# Nanobody mutations against a DUF937 domain-containing protein

The target was a DUF937 domain-containing protein from Alcaligenaceae.

Target sequence: MTMSLLNSVLSRAASVVLGKDQKEQATLLTAFLQAVNQYPGGINGLLEAFKQGGLGAVVQSWMSQGENLPIAPAQLQQVLGHSMVDDLVSKTGLNQDSVLNHLSSLLPVVVDKIFSQNNNTVNDSGQVDMSQVMSTVFAMLTKK

Starting nanobody, numbered sequentially like the target: EVQLVESGGGLVQAGGSLRLSCVASGIGADLDFMAWYRQPPGNERDWVATITLHLTVYADSVKGRFTVSRDNAKNTLYLQMNSLEPEDTATYYCWDEENKIWGQGTLVTVSS

Predicted complex (target, then binder):
């Protein structure tokens, strides 16, 4: 069986369509997770920065079973810093408020999915598997 | 349904360049969330790069040497491969994340 024929059959079962806002969110999450991989200690190092910024309970809620505690855009900016936020603005073409608002809404769910559901998206060095990122992001964004 | 057809593969000497194309067709085809993968002989398929609306992310092994671009008017995704090494020898596939569809692949052989 040729790869083309098999791919054609599989594609009919798995189509996903995103609206404009969801496409912006998907692009931003991709840029964010890429930036996390460049952060010292990867996602683990970033989460430690949240804990040192007084948001330990919030981060812990994202990594455990139960409801995720919210984070405000201002709290997020304080932990991420100007450099990371500016990088995300540059990579996505979104303005700063859009970056922070989208991330404040999505980050609790992203961290929850990455850690509490045991999906093996993060390696021992705290690096997020970029090949799996889009699949995870699409699953989050297509839920009703 | 969406179809993807890769082309541009071939034999090239180390240090050389190739540009691969992936033409997307069919109702609903767009290039908003695409990826390039490669499968070295006897190995599993490895991620090469992902392109979203306007952001491109690369595997460390190809960063700085490979560039993804697209031409929406031609509904074509490109992979420009420069400074090729024998380790880049593989069948290259494009992947459409929205439609969950692979192309047929195009073989790239890099001789030393």
């Amino acid at each position: 069986m040729t790869m083309s024929l098999l791919n054609s059959v599989l594609s009919r079962a798995a189509s996903v369509v995103l609206g404009k806002d969801q496409k912006e969110q998907a692009t931003l999450l991709t840029a964010f997770l890429q930036a996390v991989n460049q952060y010292p200690g990867g996602i683990n190092g970033l989460l430690e920065a949240f804990k040192q910024g007084g948001l330990g309970a919030v981060v812990q809620s994202w990594m455990s079973q139960g409801e995720n505690l919210p984070i405000a855009p201002a709290q997020l900016q304080q932990v991420l810093g100007h450099s990371m936020v500016d990088d995300l603005v540059s990579k996505t073409g979104l303005n700063q408020d859009s970056v922070l608002n989208h991330l404040s809404s999505l980050l609790p769910v992203v961290v929850d999915k990455i850690f509490s559901q045991n999906n093996n998206t993060v390696n021992d060095s705290g690096q997020v598997d970029m090949s799996q990122v889009m699949s995870t992001v699409f699953a989050m964004l297509t839920k009703k | 349904e969406v179809q993807l057809v890769e082309s541009g593969g071939g034999l090239v000497q180390a240090g050389g360049s190739l540009r691969l194309s992936c033409v997307a067709s069919g109702i609903g085809a767009d290039l908003d969330f695409m990826a390039w993968y490669r499968q070295p002989p006897g190995n599993e398929r490895d991620w090469v790069a992902t392109i979203t609306l306007h952001l491109t992310v690369y595997a460390d092994s190809v960063k700085g040497r490979f560039t993804v671009s697209r031409d929406n008017a031609k509904n074509t995704l490109y992979l420009q491969m420069n400074s090729l090494e024998p380790e880049d020898t593989a069948t290259y596939y494009c992947w459409d994340e929205e439609n969950k569809i692979w192309g047929q692949g195009t073989l790239v052989t890099v001789s030393s």

All structures were predicted, and every binding outcome was computed from them rather than measured.

## Candidate 1: D32W/L53P/N99Q/I101V

D32W/L53P/N99Q/I101V was called much worse for predicted binding than the starting design, the first incumbent. Binder D32 in CDR1 had formed a salt bridge with target K23, which L53 in CDR2 also touched. The two CDR3 positions had only grazed the target. Tryptophan removed the charge that complemented K23, but the variant could not be placed reliably and no single mutation could be blamed.

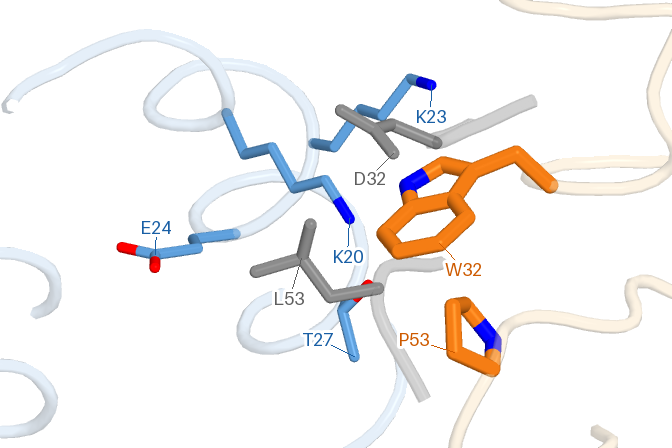
D32W and L53P near target K20, K23, E24 and T27, with old side chains gray, new ones orange and target residues blue. In every panel, a dashed line is a polar contact in that particular model; the description keeps to bonds found in a majority of the models.

## Candidate 2: D30T/F33R/L53F/I101F

With D30T/F33R/L53F/I101F, the modelled hold on the target loosened sharply. In CDR1, D30 had made another salt bridge to target K23, while F33 lay against K23, A26, M134 and F138. Removing an acid and putting arginine near a lysine and nonpolar residues plausibly both hurt, although no dependable complex emerged to show this.

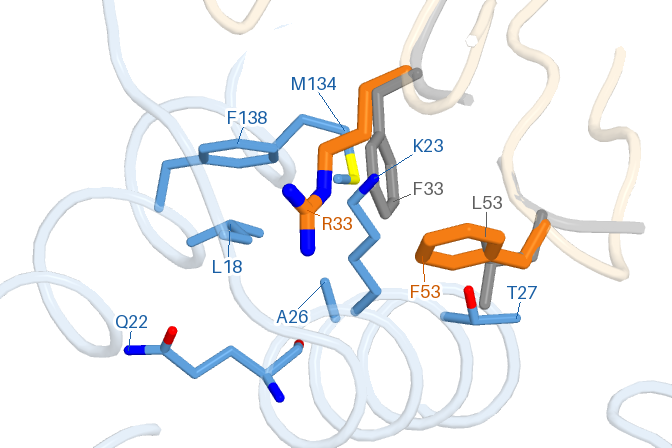
F33R and L53F laid onto the incumbent's pose, near target K23, A26, M134 and F138.

## Candidate 3: E97D

E97D weakened predicted binding. In CDR3, E97 had rested against target M134 and F138 without forming a salt bridge. Aspartate keeps the charge with one less methylene, so it probably offered less to this nonpolar surface. The variant's placement was uncertain.

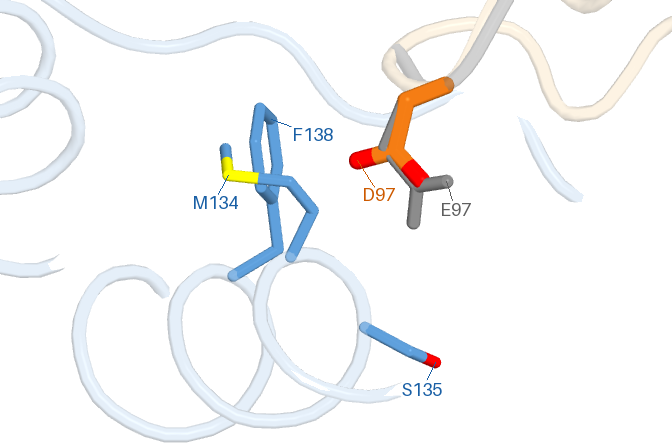
E97D laid onto the incumbent's pose, near target M134, S135 and F138.

## Candidate 4: E97P

When introduced into this binder, E97P greatly improved predicted binding. The pose shifted, and P97 met target F138 and L141 instead of M134 and F138. Binder F33 left K23 and gained V137 and L141, while framework Y37 reached F138. An uncharged ring probably suited this hydrophobic patch better than a carboxylate, and proline may also have steadied CDR3. This variant became the incumbent.

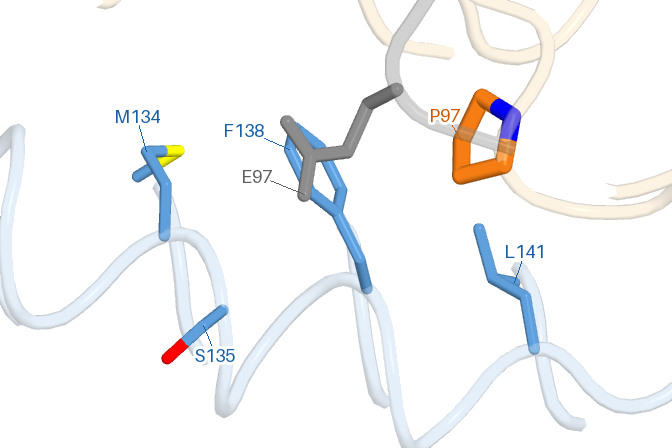
E97P beside target M134, S135, F138 and L141.

## Candidate 5: H54P/L55F/V57S/P97Q

The modelled interaction between the target and the H54P/L55F/V57S/P97Q variant suffered badly. In the incumbent's CDR2, H54 hydrogen-bonded to the backbone of target T92, L55 touched A31, and V57 touched T30 and Q34. All three were replaced along with the proline on F138, and without a reliable pose their effects could not be separated.

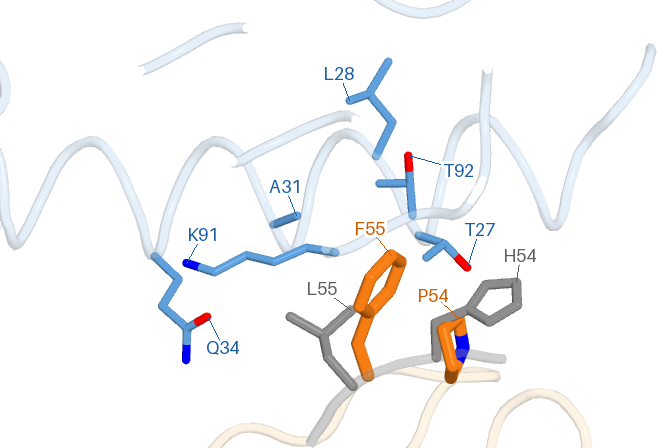
L55F and H54P laid onto the incumbent's pose, near target T27, A31, K91 and T92.

## Candidate 6: F33Y

For F33Y, the computed call was much worse. Binder F33 had nestled among target A26, V137, F138 and L141. In that arrangement, an added hydroxyl may have lacked room or a polar partner, though the complex was too uncertain to confirm either.

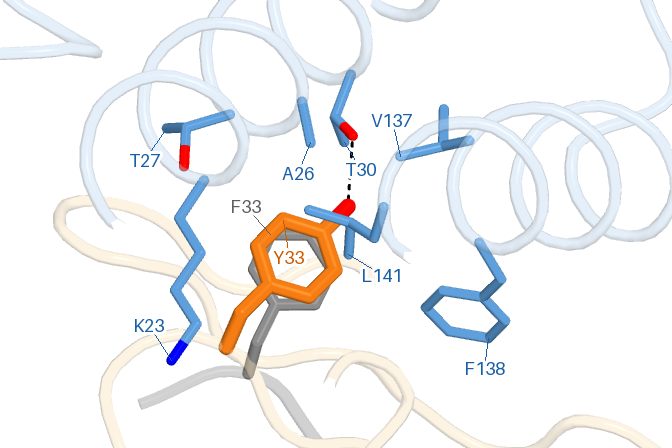
F33Y near target A26, V137, F138 and L141.

## Candidate 7: D32E/T50N/T52W/L53K

With D32E/T50N/T52W/L53K, the predicted grip slackened greatly. Binder D32 and L53 had engaged target K23, T50 had touched M134, and T52 had lain against T27 and T30. Tryptophan may have crowded the target helix, and the new lysine may have repelled K23. No trustworthy pose was available to test these ideas.

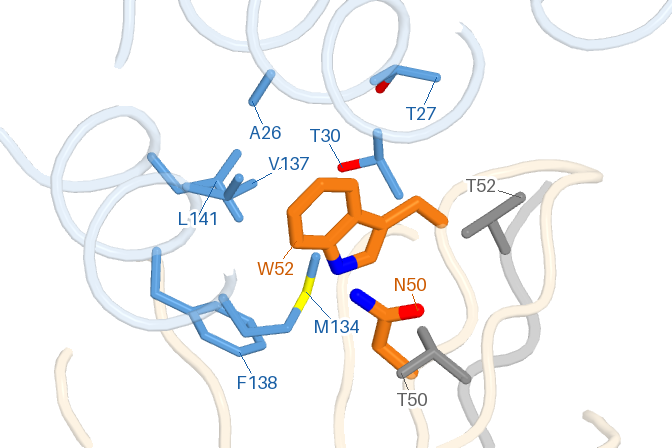
T52W and T50N near target T27, T30, M134 and F138.

## Candidate 8: G28S

G28S weakened computed binding. Neither glycine nor serine at this CDR1 position touched the target consistently, although binder K100 lost a hydrogen bond to the backbone of target L141. Local contacts did not explain the result; the loop may have relied on glycine's flexibility.

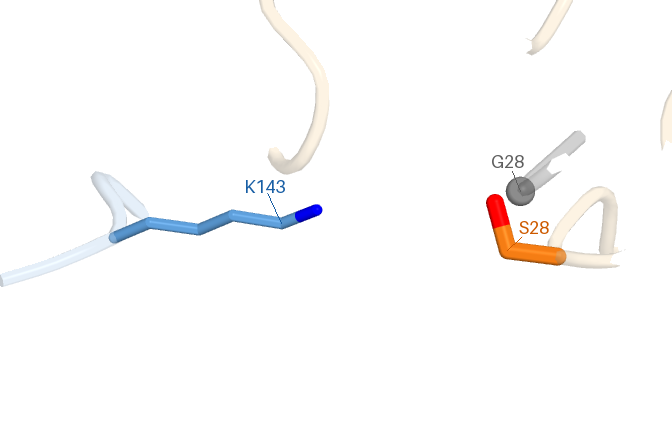
G28S shown with target K143.

## Candidate 9: H54E

Introducing H54E severely impaired predicted binding. Glutamate still touched target T92 but lost histidine's hydrogen bond to its backbone. A carboxylate cannot donate to a backbone carbonyl, and it gained no salt bridge with nearby K91, so its charge may have gone uncompensated.

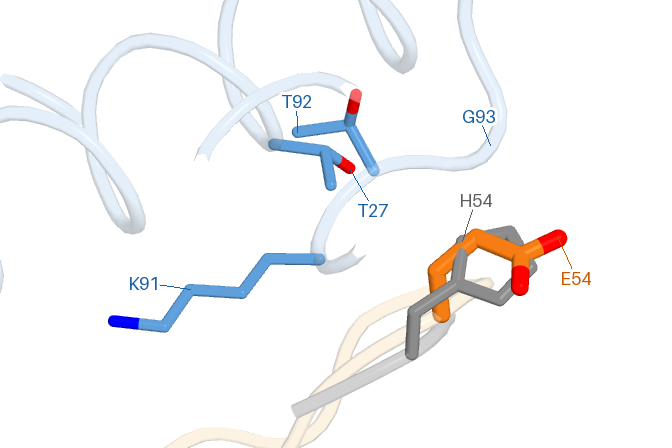
H54E near target T27, K91, T92 and G93.

## Candidate 10: L55I

The predicted interaction between the target and the L55I variant benefited. Leucine had touched only target A31 in the incumbent, whereas isoleucine reached T30, A31 and K91, and binder V57 gained M134. Branching closer to the backbone apparently fitted this helical surface better. The K100 bond to target L141 disappeared here too, suggesting that it was dispensable. L55I was carried forward.

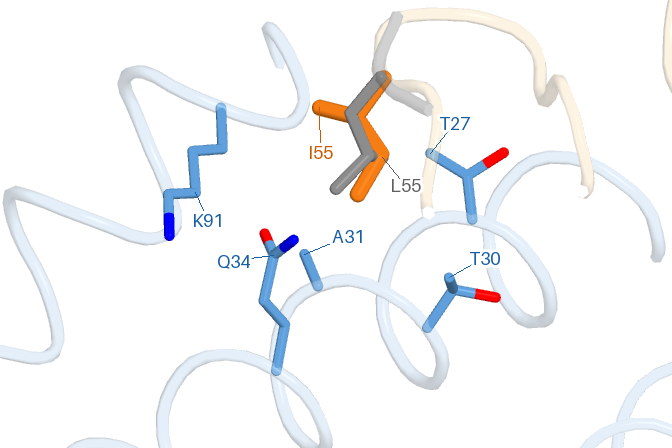
L55I beside target T30, A31, Q34 and K91.

## Candidate 11: T52I/H54E/I55F/P97G

T52I/H54E/I55F/P97G drew a much worse predicted call. The set changed the residue facing target T27 and T30, repeated the costly H54E, and replaced the two residues gained so far, I55 and P97. The binder could not be positioned with confidence, so little was learned about any one mutation.

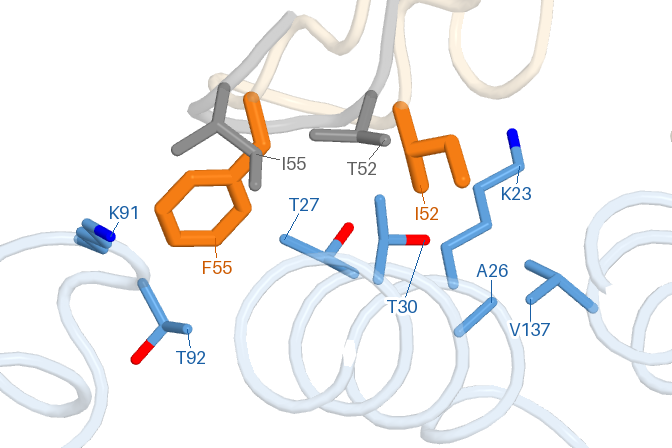
I55F and T52I laid onto the incumbent's pose, near target T27, T30, K91 and T92.

## Candidate 12: F33Y/T52I/L53S/V57A

With F33Y/T52I/L53S/V57A, the modelled hold tightened, and all four mutations entered the incumbent. Y33 kept target L141 and met K23, giving up A26, V137 and F138. I52 retained T27 and T30 with a more hydrophobic side chain. The smaller S53 touched T27 but left K23 and E24, and A57 only brushed the target.

Elsewhere, framework W47 gained target F138 and the backbone of binder T56 hydrogen-bonded to Q34. The gain came despite losing the D32 salt bridge and the H54 hydrogen bond, and despite binder D60 approaching the like-charged target D129. Since F33Y alone had been harmful, the changes to CDR2 may have let tyrosine sit differently, but no single mutation could be credited.

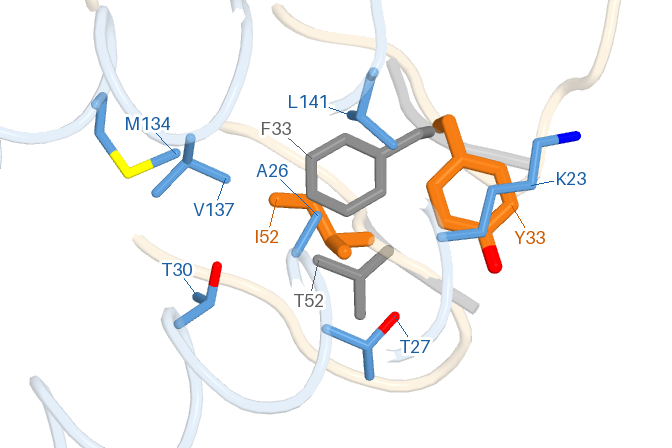
F33Y and T52I near target K23, T27, T30 and L141.

## Candidate 13: S53D/T56I/W95D/E98Q

S53D/T56I/W95D/E98Q greatly weakened predicted binding. In CDR3, W95 had lain against target F138, which aspartate scarcely reached. Q98 reduced the salt bridge with K23 to a hydrogen bond and gave up K143 for L141. D53 only skimmed T27, while I56 preserved the backbone bond to Q34. Lost aromatic packing and charge pairing were plausible causes, though neither was isolated.

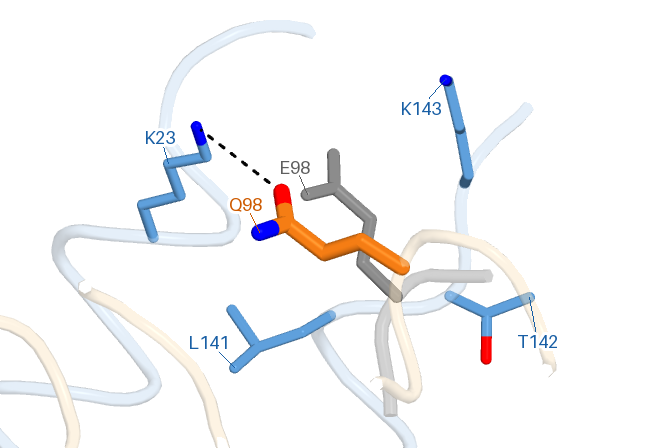
E98Q near target K23, L141, T142 and K143.

## Candidate 14: A57H

In this binder, A57H impaired predicted binding. Where alanine had made only glancing contact, histidine hydrogen-bonded to target T30 and pressed against T30, Q34 and M134. However, binder S53 lost T27 and T56 lost its bond to Q34. The larger ring seemed to gain its own contacts by displacing the rest of CDR2.

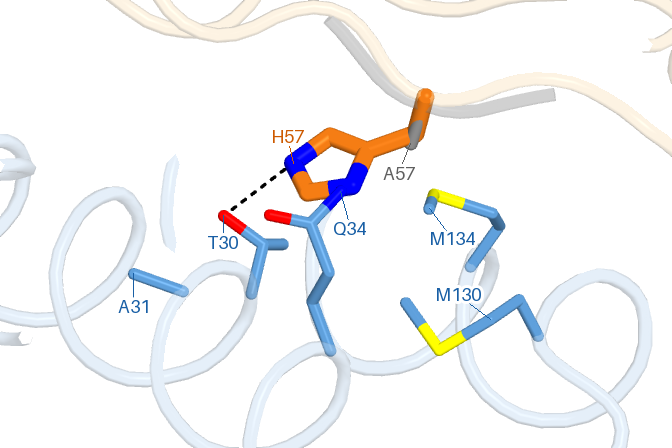
A57H beside target T30, Q34, M130 and M134.

## Candidate 15: T50Y

The computed interaction between the target and the T50Y variant suffered heavily. Tyrosine at this CDR2 position kept threonine's contacts with target M134 and F138 and added T30, but binder W47 lost F138 and S53 lost T27. The ring was probably too bulky to let its neighbours stay seated.

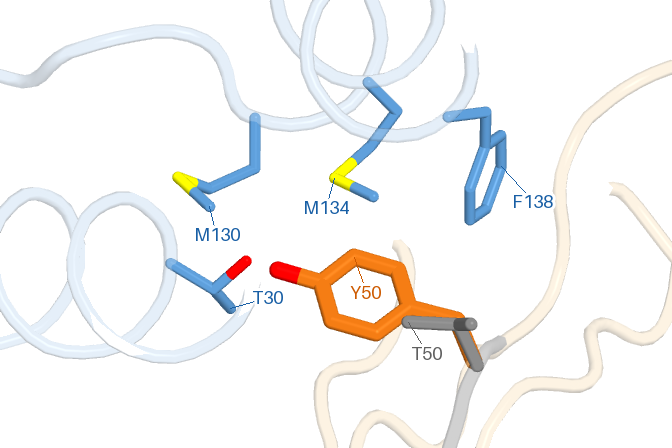
T50Y beside target T30, M130, M134 and F138.

## Candidate 16: T50S

For T50S, the predicted call was no real difference, and the incumbent kept threonine. Serine retained target F138 and lost M134, which binder I52 picked up. Together with T50Y, this suggested that small size mattered more here than threonine's methyl group.

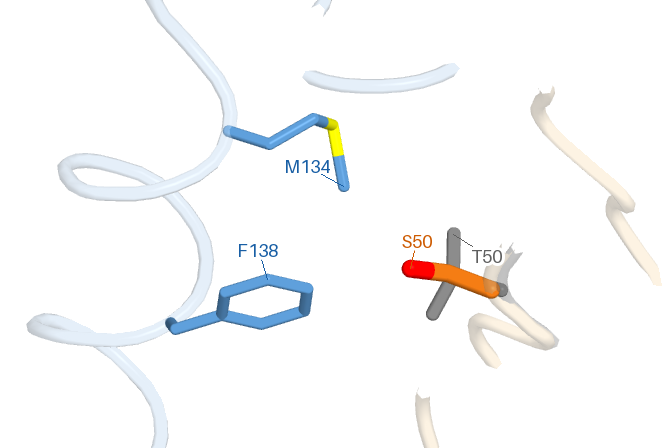
T50S beside target M134 and F138.

## Candidate 17: P97N

With P97N, the modelled hold loosened markedly. P97 had rested on target F138 and made a backbone hydrogen bond to T142. Asparagine is polar and lacks proline's backbone constraint, and either difference could have mattered. The variant found no reliable placement.

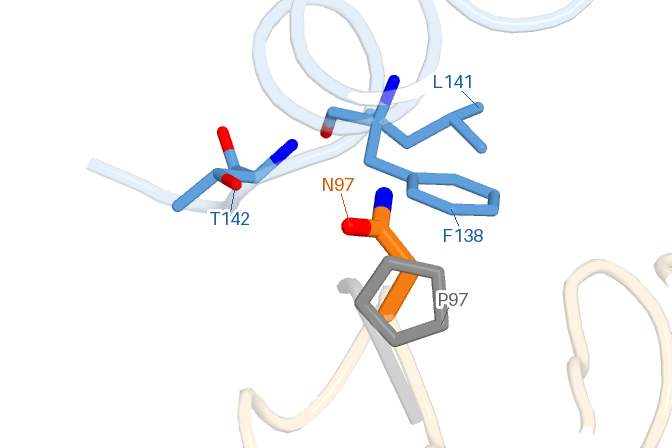
P97N laid onto the incumbent's pose, near target F138, L141 and T142.

## Candidate 18: P97E

P97E, restoring the starting residue, greatly weakened predicted binding. The pose shifted, and glutamate again met target M134 and F138, without the bond to T142. Binder D32 regained its salt bridge to K23, but Y33 traded L141 for L18, and both A35 and Y37 lost F138. The recovered ion pair apparently could not replace the hydrophobic contacts that proline supported.

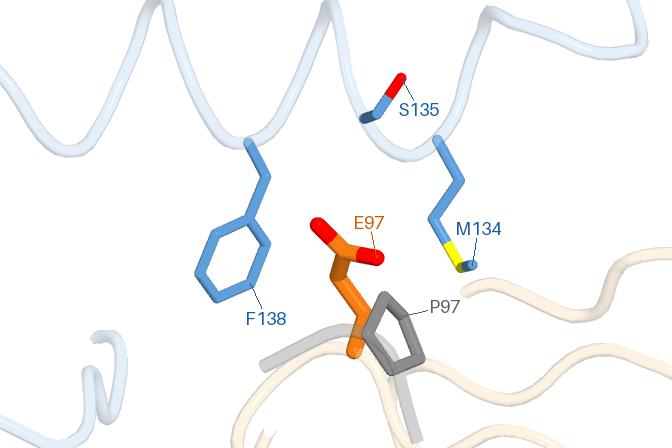
P97E near target M134, S135 and F138, with the old binder laid onto the new pose.

## Final design and target preferences

Candidate 12 was the best design overall, carrying F33Y/T52I/L53S/L55I/V57A/E97P. Its interface was modelled with confidence, and its predicted binding was far better than that of the start.

Final sequence: EVQLVESGGGLVQAGGSLRLSCVASGIGADLDYMAWYRQPPGNERDWVATIISHITAYADSVKGRFTVSRDNAKNTLYLQMNSLEPEDTATYYCWDPENKIWGQGTLVTVSS

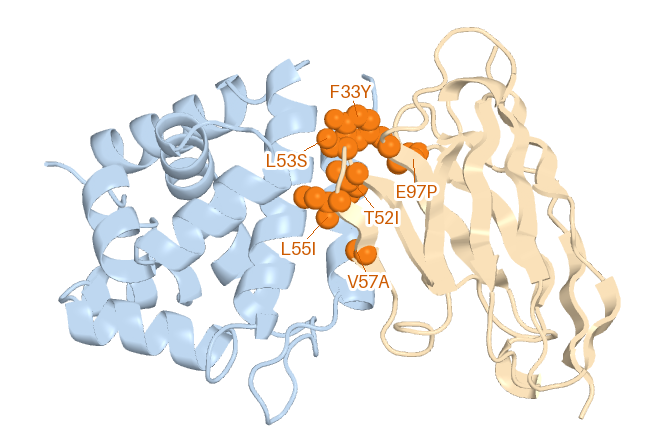
The final complex, with the target pale blue, the binder pale orange and side chains that differ from the start as orange spheres.

The predictions favored hydrophobic coverage of target F138 and its neighbours M134 and L141. Binder A35, Y37, W47, T50, W95 and P97 surrounded F138, while Y33 covered L141. Proline at 97 was the clearest preference, outperforming the acidic and polar residues tried there. Position 50 favored a small threonine or serine.

Along target T27, T30 and A31, the models favored compact branched residues: isoleucine at binder 55 and, as part of a combined change, at 52. Small residues at 53 and 57 and tyrosine at 33 came with that same combination. At the polar edge, binder D30 and E98 paired with target K23, and CDR3 hydrogen-bonded to T142 and K143.

The predictions disfavored bulky rings at binder 50 and 57, glutamate at 54, serine in place of G28, and F33Y without its accompanying changes. Extra contacts at one residue were not favored when they cost its neighbours theirs.